Editing a minibinder against a SpoIIAA-like protein

The target is a SpoIIAA-like protein from Hymenobacter.

Target sequence: MKTLFTSSYLLMHHDGFGHTLELEWLDFANSADLRTGMEEGLRLAELYQVRAWIGNLRGMRVIRPIDQKWLNNDWFPCFAALNITQMAIVESEDVLNRQGVTQVMHRAGSMAPLSTAYFPTIEAARSWIRNTSFVLQP

Starting binder sequence: MSEIFKNPDAREQFAVAVREILRRRAAGEDEDAVVRELAEQFRLFVGDEYEDVDLDEVMDELVAEAEQ

Co-folded model of the target and the binder:
Amino acid sequence: MKTLFTSSYLLMHHDGFGHTLELEWLDFANSADLRTGMEEGLRLAELYQVRAWIGNLRGMRVIRPIDQKWLNNDWFPCFAALNITQMAIVESEDVLNRQGVTQVMHRAGSMAPLSTAYFPTIEAARSWIRNTSFVLQP
Amino acid sequence: MSEIFKNPDAREQFAVAVREILRRRAAGEDEDAVVRELAEQFRLFVGDEYEDVDLDEVMDELVAEAEQ
Repeated sequence: MKTLFTSSYLLMHHDGFGHTLELEWLDFANSADLRTGMEEGLRLAELYQVRAWIGNLRGMRVIRPIDQKWLNNDWFPCFAALNITQMAIVESEDVLNRQGVTQVMHRAGSMAPLSTAYFPTIEAARSWIRNTSFVLQP
Repeated sequence: MSEIFKNPDAREQFAVAVREILRRRAAGEDEDAVVRELAEQFRLFVGDEYEDVDLDEVMDELVAEAEQ
């Protein structure tokens, strides 16, 4: 697994064997940093042709309402154009972050063939992706 | 009525925060410390808006109302 992006608020890791991009959020990200990180994630996911996305939000704090709207209105349509079939979310310890994420995902709705699931740990998220990739074969 | 309560995002987040304060107090945590933590996070949520609102005080008042 290789780290492709490093900042004070976000690390991104690529697992070539799992075709997975992991976004590890470390702290509060203001609007500029959040949007930069989420856009770079799309670019890297396309560049490396990943099929699975892990949002590791454990260290992430609140997402501001204007950025929640941006995620639903601008980011998710671009994400849906990728060939990603699994999105794992490692839940934040911050209750206000969890509320915001729930709202964003509810507004995004079901996006077949994307499977979305929530996990308490990065290890559980990785296990889900590795185990379910066999099951999703036609 | 404060302008912050006209913001539906803020109203929803206050309800979440109050519920969490009550839950953590029932679990034995220090209420004043929990309120301070959640008010700090709420400040990040609203950003520069409502800078003159004392979020700790609002949360204390809402907790008191919820106990009636």

Every structure and outcome here is a computer prediction, with no lab measurement behind it.

1. Q: Is S2E+E12Q+Q41R predicted to bind better, worse, or the same as the starting binder? A: About the same, so the start remains the running best. Arg41 adds a salt bridge to target Asp94, though it sits near the target's like-charged Arg61. Binder position 12 loses its hydrogen bonds to target Gln99 and Gln103, and position 2 makes no lasting contact either way. Gains and losses may cancel, or all may be small.

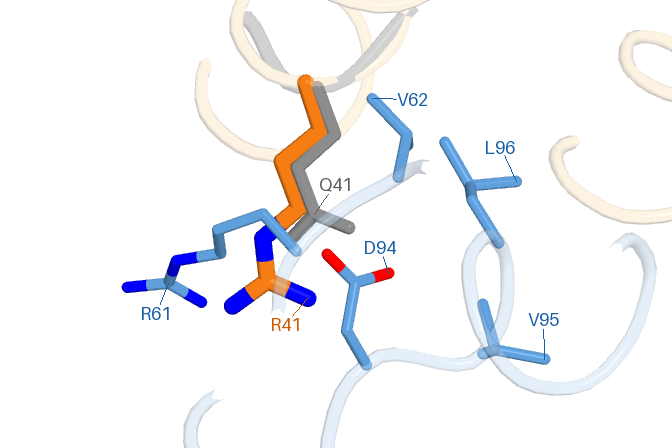
Q41R near target Arg61 and Asp94, with the old side chain gray, the new one orange and target residues blue. Dashes in these pictures mark polar contacts in a single prediction; the text goes by what most predictions agree on, which may be fewer bonds.

2. Q: Hypothetically, would V16L make binding worse or better? A: Far worse, by prediction. Val16, on the binder's first helix, nestles against target Val95, Leu96 and Gln99. With leucine there, the binder cannot be placed reliably, which suggests little room for a longer side chain.

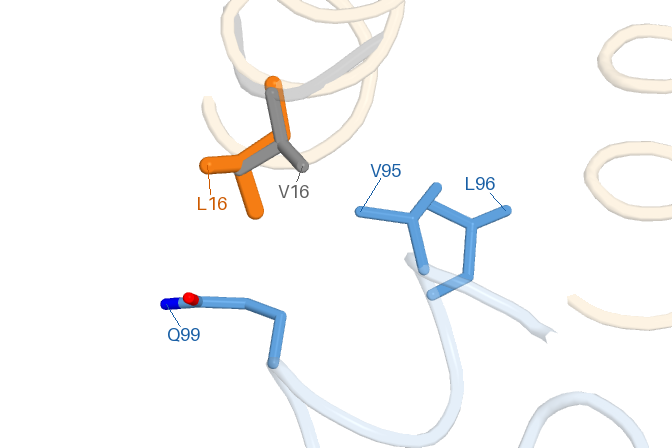
V16L beside target Val95, Leu96 and Gln99.

3. Q: Is it true that Q13M+Q41R+F45W would leave binding unaffected? A: No, predicted binding rises, and this becomes the running best. Met13 rests against target Leu96 and Gln99, which Gln13 only grazes. On the binder's second helix, Arg41 forms its salt bridge to target Asp94, and Trp45 lays a larger ring on target Val62 and Pro65. Binder Asp9 and Val16 ease off target Pro65 and Leu96, respectively. Extra nonpolar burial and charge pairing plausibly help, but the credit cannot be divided here.

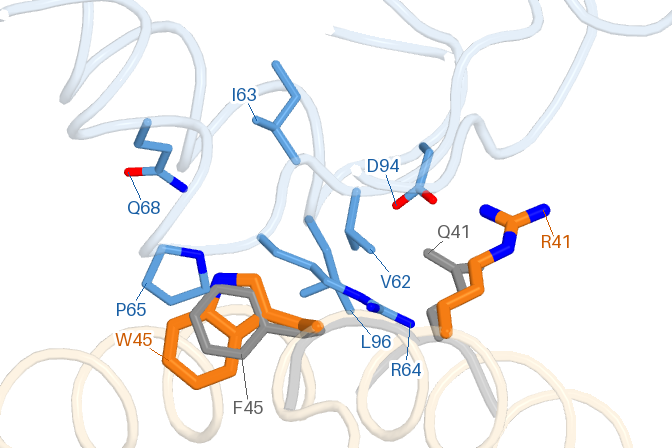
F45W and Q41R with target Val62, Pro65 and Asp94.

4. Q: Is A17E+E20D+L44F predicted to bind better, worse, or the same as the running best? A: Far worse. Before the edits, binder Ala17 skims target Leu96, Glu20 leans on target Val95, and Leu44 meets target Phe28. The variant has no dependable bound structure to inspect. A charge beside a leucine, a shorter reach at 20 or a bulky ring at 44 could each be responsible.

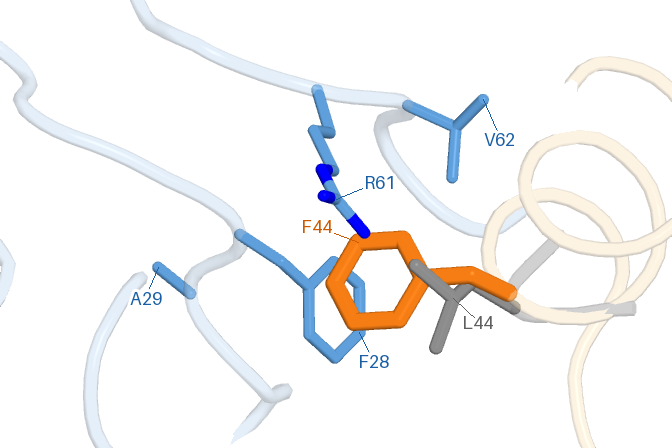
L44F, overlaid on the earlier design's pose, near target Phe28, Arg61 and Val62.

5. Q: Would E12Q alone make binding worse or better? A: Neither, as modelled, and Glu12 stays. On the binder's first helix, Gln12 still touches target Gln99 but gives up the hydrogen bonds to it and to Gln103. Those bonds seem to be worth little, perhaps because water serves exposed polar groups just as well.

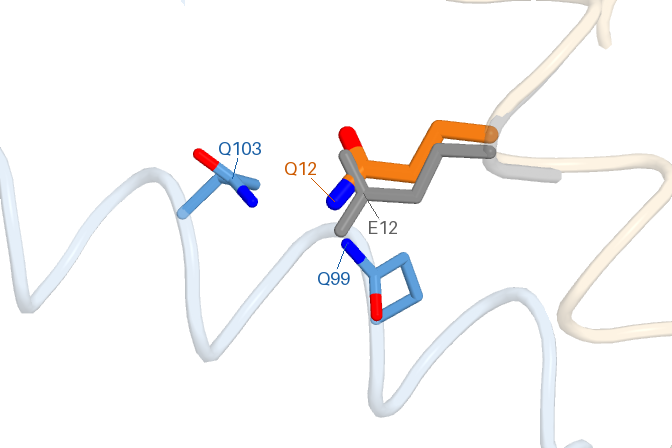
E12Q beside target Gln99 and Gln103.

6. Q: Is it true that V16T would leave binding unaffected? A: No, predicted binding drops. Threonine has nearly valine's shape, keeps the contacts with target Val95 and Gln99, and even adds a hydrogen bond to the latter. That bond probably fails to repay the cost of putting a hydroxyl in a largely nonpolar spot.

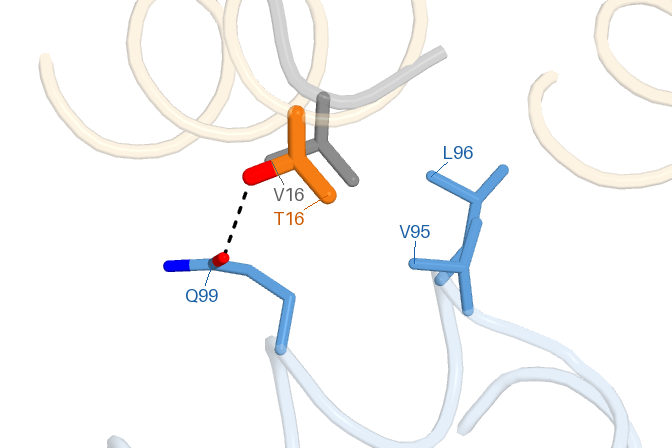
V16T with target Val95, Leu96 and Gln99.

7. Q: Can you tell me whether V16Y is expected to bind better, worse, or the same as the running best? A: Far worse. Valine's fit against target Val95 and Gln99 gives way to an uncertain placement of the whole binder. Taken with leucine and threonine, tyrosine suggests that this position needs to be both compact and nonpolar.

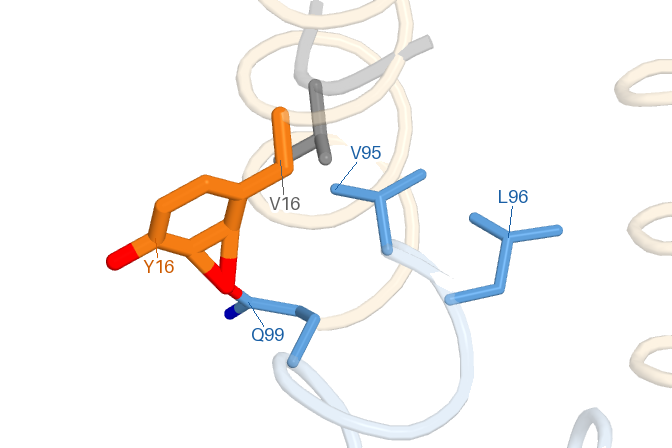
V16Y near target Val95, Leu96 and Gln99.

8. Q: Hypothetically, would D9L weaken binding or strengthen it? A: Neither, by prediction, so Asp9 stays. This first-helix residue only brushes target Arg107, and leucine adds just a glancing touch on target Pro65. A nonpolar side chain presumably earns little unless it is actually buried.

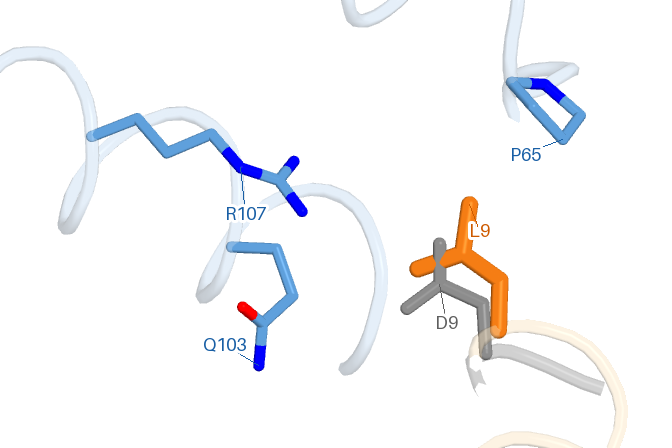
D9L with target Pro65, Gln103 and Arg107.

9. Q: Would L38V leave binding unaffected? A: No, computed binding drops. Leu38, on the binder's second helix, lightly touches target Val95 and Leu96, while the shorter valine reaches only Leu96. So faint a contact hardly explains the loss, and leucine may also help by favoring a helix more than valine does.

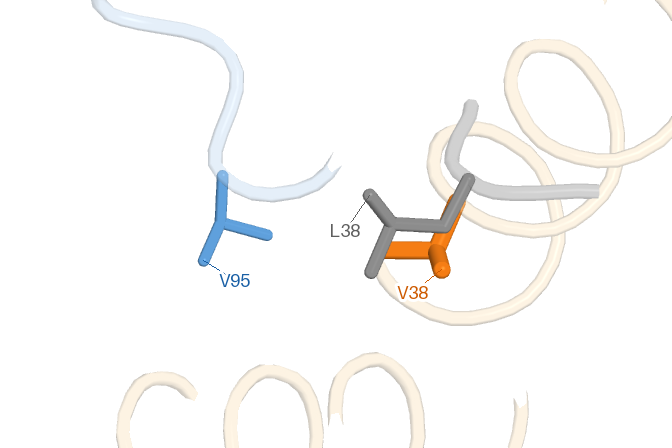
L38V beside target Val95.

10. Q: Is M13T predicted to bind better, worse, or the same as the running best? A: Far worse. Binder Met13 stretches across target Leu96 and Gln99, and with threonine no convincing complex emerges. A short, polar side chain probably cannot cover that leucine as a long, flexible, nonpolar one does.

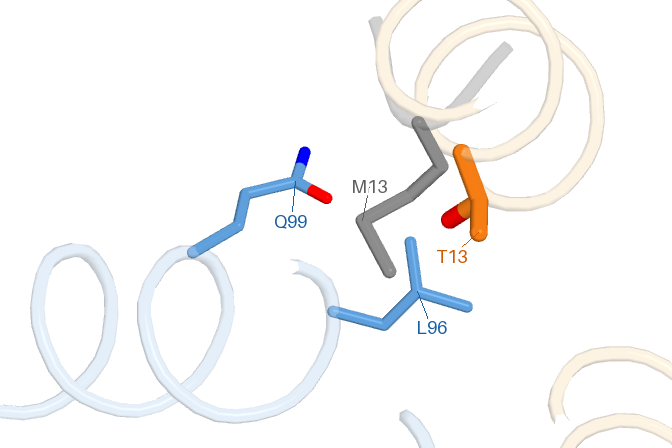
M13T beside target Leu96 and Gln99.

11. Q: Would L44M make binding worse or better? A: Worse, as modelled. Leu44, on the binder's second helix, sits against target Phe28 and makes a backbone hydrogen bond to target Arg64. Methionine keeps the Phe28 contact and reaches target Arg61, but the hydrogen bond disappears. Leucine's branched shape may seat this stretch of backbone better.

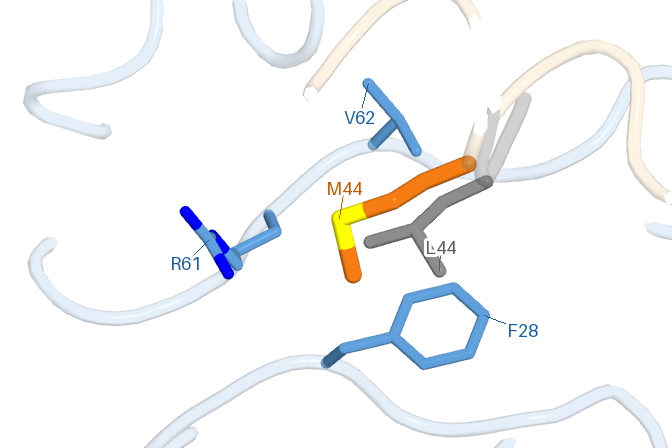
L44M with target Phe28, Arg61 and Val62.

12. Q: Is it true that E12N+A17G+W45D would leave binding unaffected? A: No, predicted binding falls steeply, and the new contacts cannot be trusted. Replacing the binder's tryptophan with a small charged group against nonpolar target Val62 and Pro65 is a likely cause. However, Gly17 could also loosen the binder's first helix, and Asn12 is not tested separately.

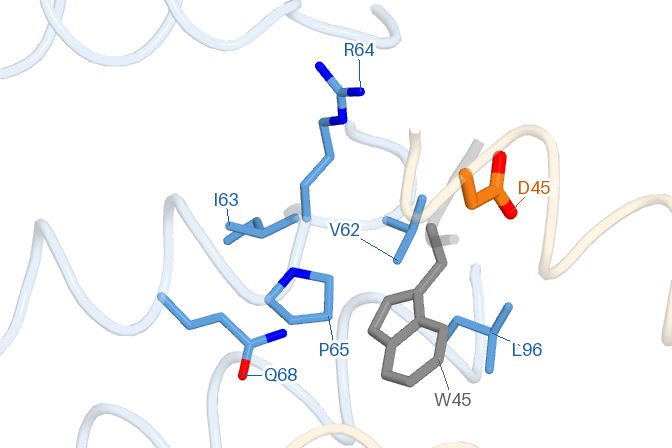
W45D near target Val62, Arg64 and Pro65.

13. Q: Is M13E+A17L+L44M expected to bind better, worse, or the same as the running best? A: Far worse, with no reliable docking. L44M is already unfavorable alone. In addition, binder Glu13 would bring a charge to target Leu96, and binder Leu17 might crowd that same residue, though their shares are unknown.

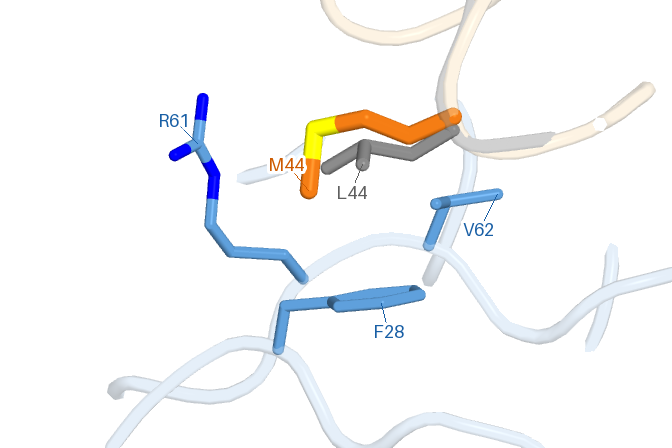
L44M beside target Phe28, Arg61 and Val62.

14. Q: Hypothetically, would G47A make binding worse or better? A: Better, by prediction, and Ala47 joins the running best. In the loop after the binder's second helix, glycine scarcely reaches target Arg64, whereas alanine settles against it. The added methyl probably fills a small gap and may also steady the loop.

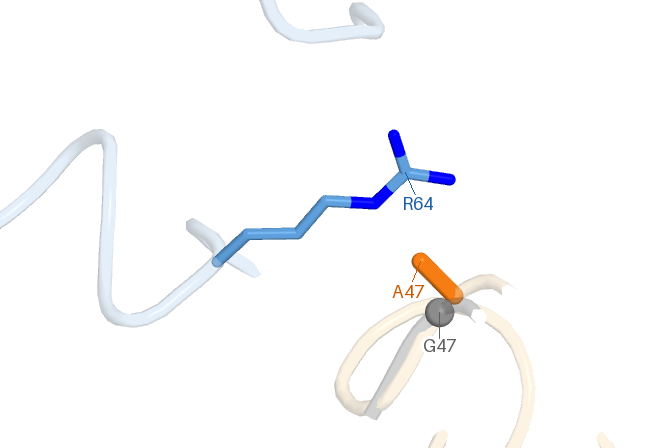
G47A beside target Arg64.

15. Q: Would R41Q+F42A+E49K leave binding unaffected? A: No, computed binding drops. Gln41 hydrogen-bonds to target Arg61 but loses the salt bridge to target Asp94. Binder position 42 only grazes target Leu96 before and after, and 49 stays out of steady contact. Meanwhile Val16 gains contact with target Leu96, and Met13 slips off target Gln99. The lost salt bridge is a reasonable suspect, but this step does not isolate it.

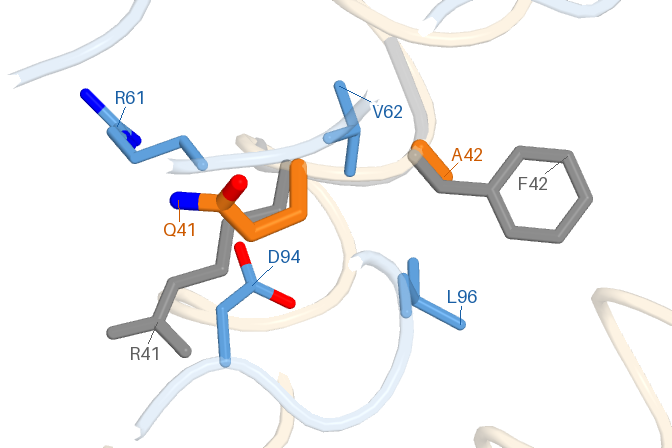
R41Q and F42A with target Arg61, Val62, Asp94 and Leu96.

16. Q: Is D9E+R19E+E40R predicted to bind better, worse, or the same as the running best? A: Better, and all three edits are carried forward. Glu9, one carbon longer than aspartate, forms a salt bridge with target Arg107. Binder Arg41 now also leans on target Arg61, while Glu12 loses its hydrogen bond to target Gln103. The new bridge is the most direct explanation, although binder positions 19 and 40, with no stable target contact before or after, could act indirectly.

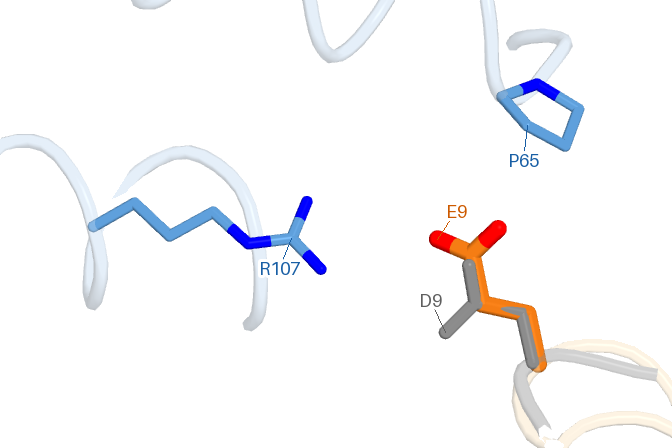
D9E with target Pro65 and Arg107.

17. Q: Would E12Q+V16L+L38I weaken binding or strengthen it? A: Weaken it greatly, by prediction, leaving the binder's placement in doubt. In the running best, Val16 fits against target Val95 and Gln99, Leu38 now presses on target Leu96, and Glu12 hardly engages. Since V16L alone is very damaging in step 2 and E12Q is neutral in step 5, Leu16 is the likeliest cause, with Ile38's part unknown.

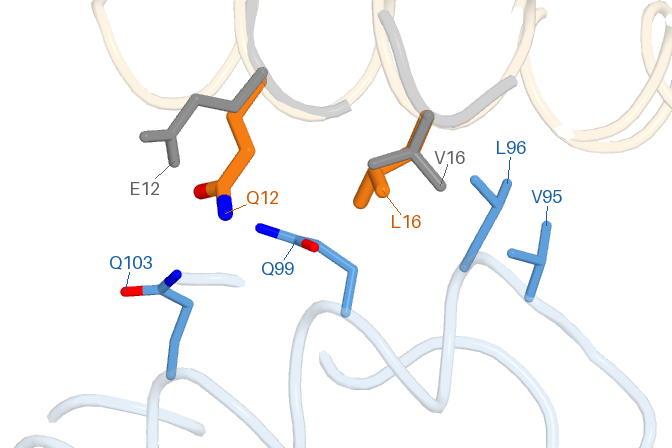
V16L and E12Q, overlaid on the earlier design's pose, near target Val95, Leu96, Gln99 and Gln103.

18. Q: Is it true that R41Q alone would leave binding unaffected? A: No, predicted binding drops. Gln41 trades the salt bridge for hydrogen bonds to target Asp94 and the backbone of target Val62. Binder Val16 and Asp48 gain contacts with target Leu96 and Ile66, respectively, while binder Leu38 and Ala47 lose theirs with target Leu96 and Arg64. Arginine is thus preferred despite the positive Arg61 nearby on the target, probably because pairing with Asp94 outweighs the repulsion.

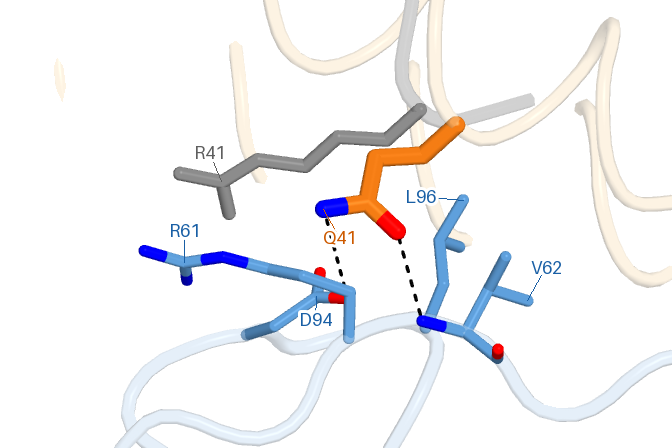
R41Q with target Arg61, Val62, Asp94 and Leu96.

19. Q: Is M13I+L44A+W45L expected to bind better, worse, or the same as the running best? A: Far worse, and no trustworthy complex results. The edits alter three nonpolar contacts at once: Met13 on target Leu96, Leu44 on target Phe28, and Trp45 on target Val62 and Pro65. Each replacement is shorter or smaller, so lost packing is plausible, but no single edit can be blamed.

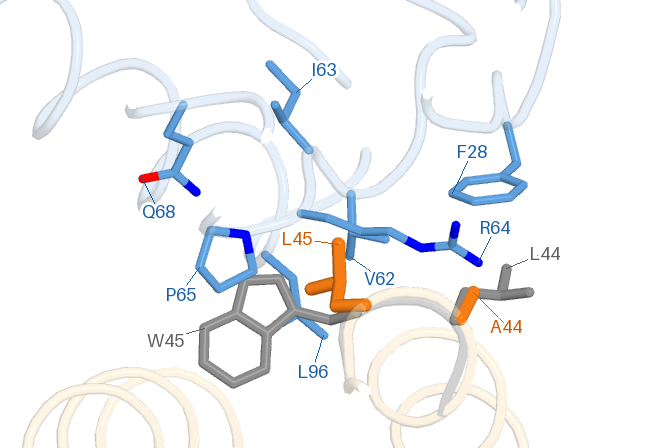
W45L and L44A, overlaid on the earlier design's pose, near target Phe28, Val62 and Pro65.

The overall best is the design from step 16. It carries D9E+Q13M+R19E+E40R+Q41R+F45W+G47A and is predicted to bind far better than the start, through a confidently modelled interface.

Final binder sequence: MSEIFKNPEAREMFAVAVEEILRRRAAGEDEDAVVRELARRFRLWVADEYEDVDLDEVMDELVAEAEQ

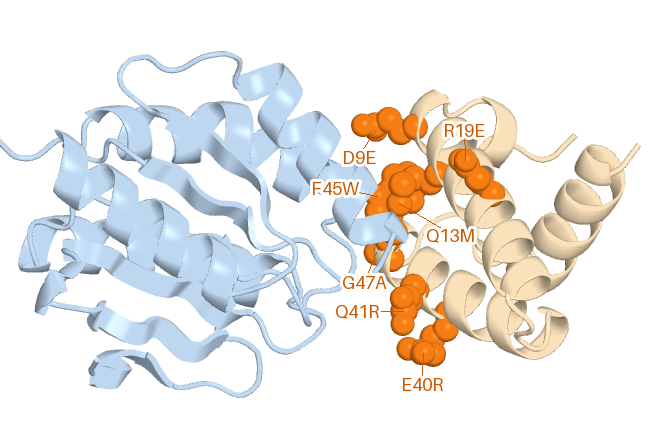
The whole final complex, with the target pale blue, the binder pale orange and side chains that differ from the start as orange spheres.

What, then, does this target want from a binder? The predictions favor well-fitted nonpolar side chains on two patches. Against the target helix bearing Val95, Leu96 and Gln99, they favor a long methionine at binder position 13, a compact valine at 16 and leucine at 38, with binder Glu20 also resting there. Against the target's Phe28, Val62, Arg64 and Pro65, they favor leucine at 44 with its backbone hydrogen bond, a large aromatic ring at 45 and alanine at 47. Two salt bridges complete the interface: binder Arg41 to target Asp94, and binder Glu9 to target Arg107. The support for Glu9 and Trp45 comes only from combined edits.

The predictions disfavor extra bulk or polarity at binder position 16, a short polar residue at 13, valine at 38, glutamine at 41 and methionine at 44. Less certainly, they warn against charges at 13, 17 or 45, facing the nonpolar patches. They also give little reason to trade a snug fit or a salt bridge for additional hydrogen bonds.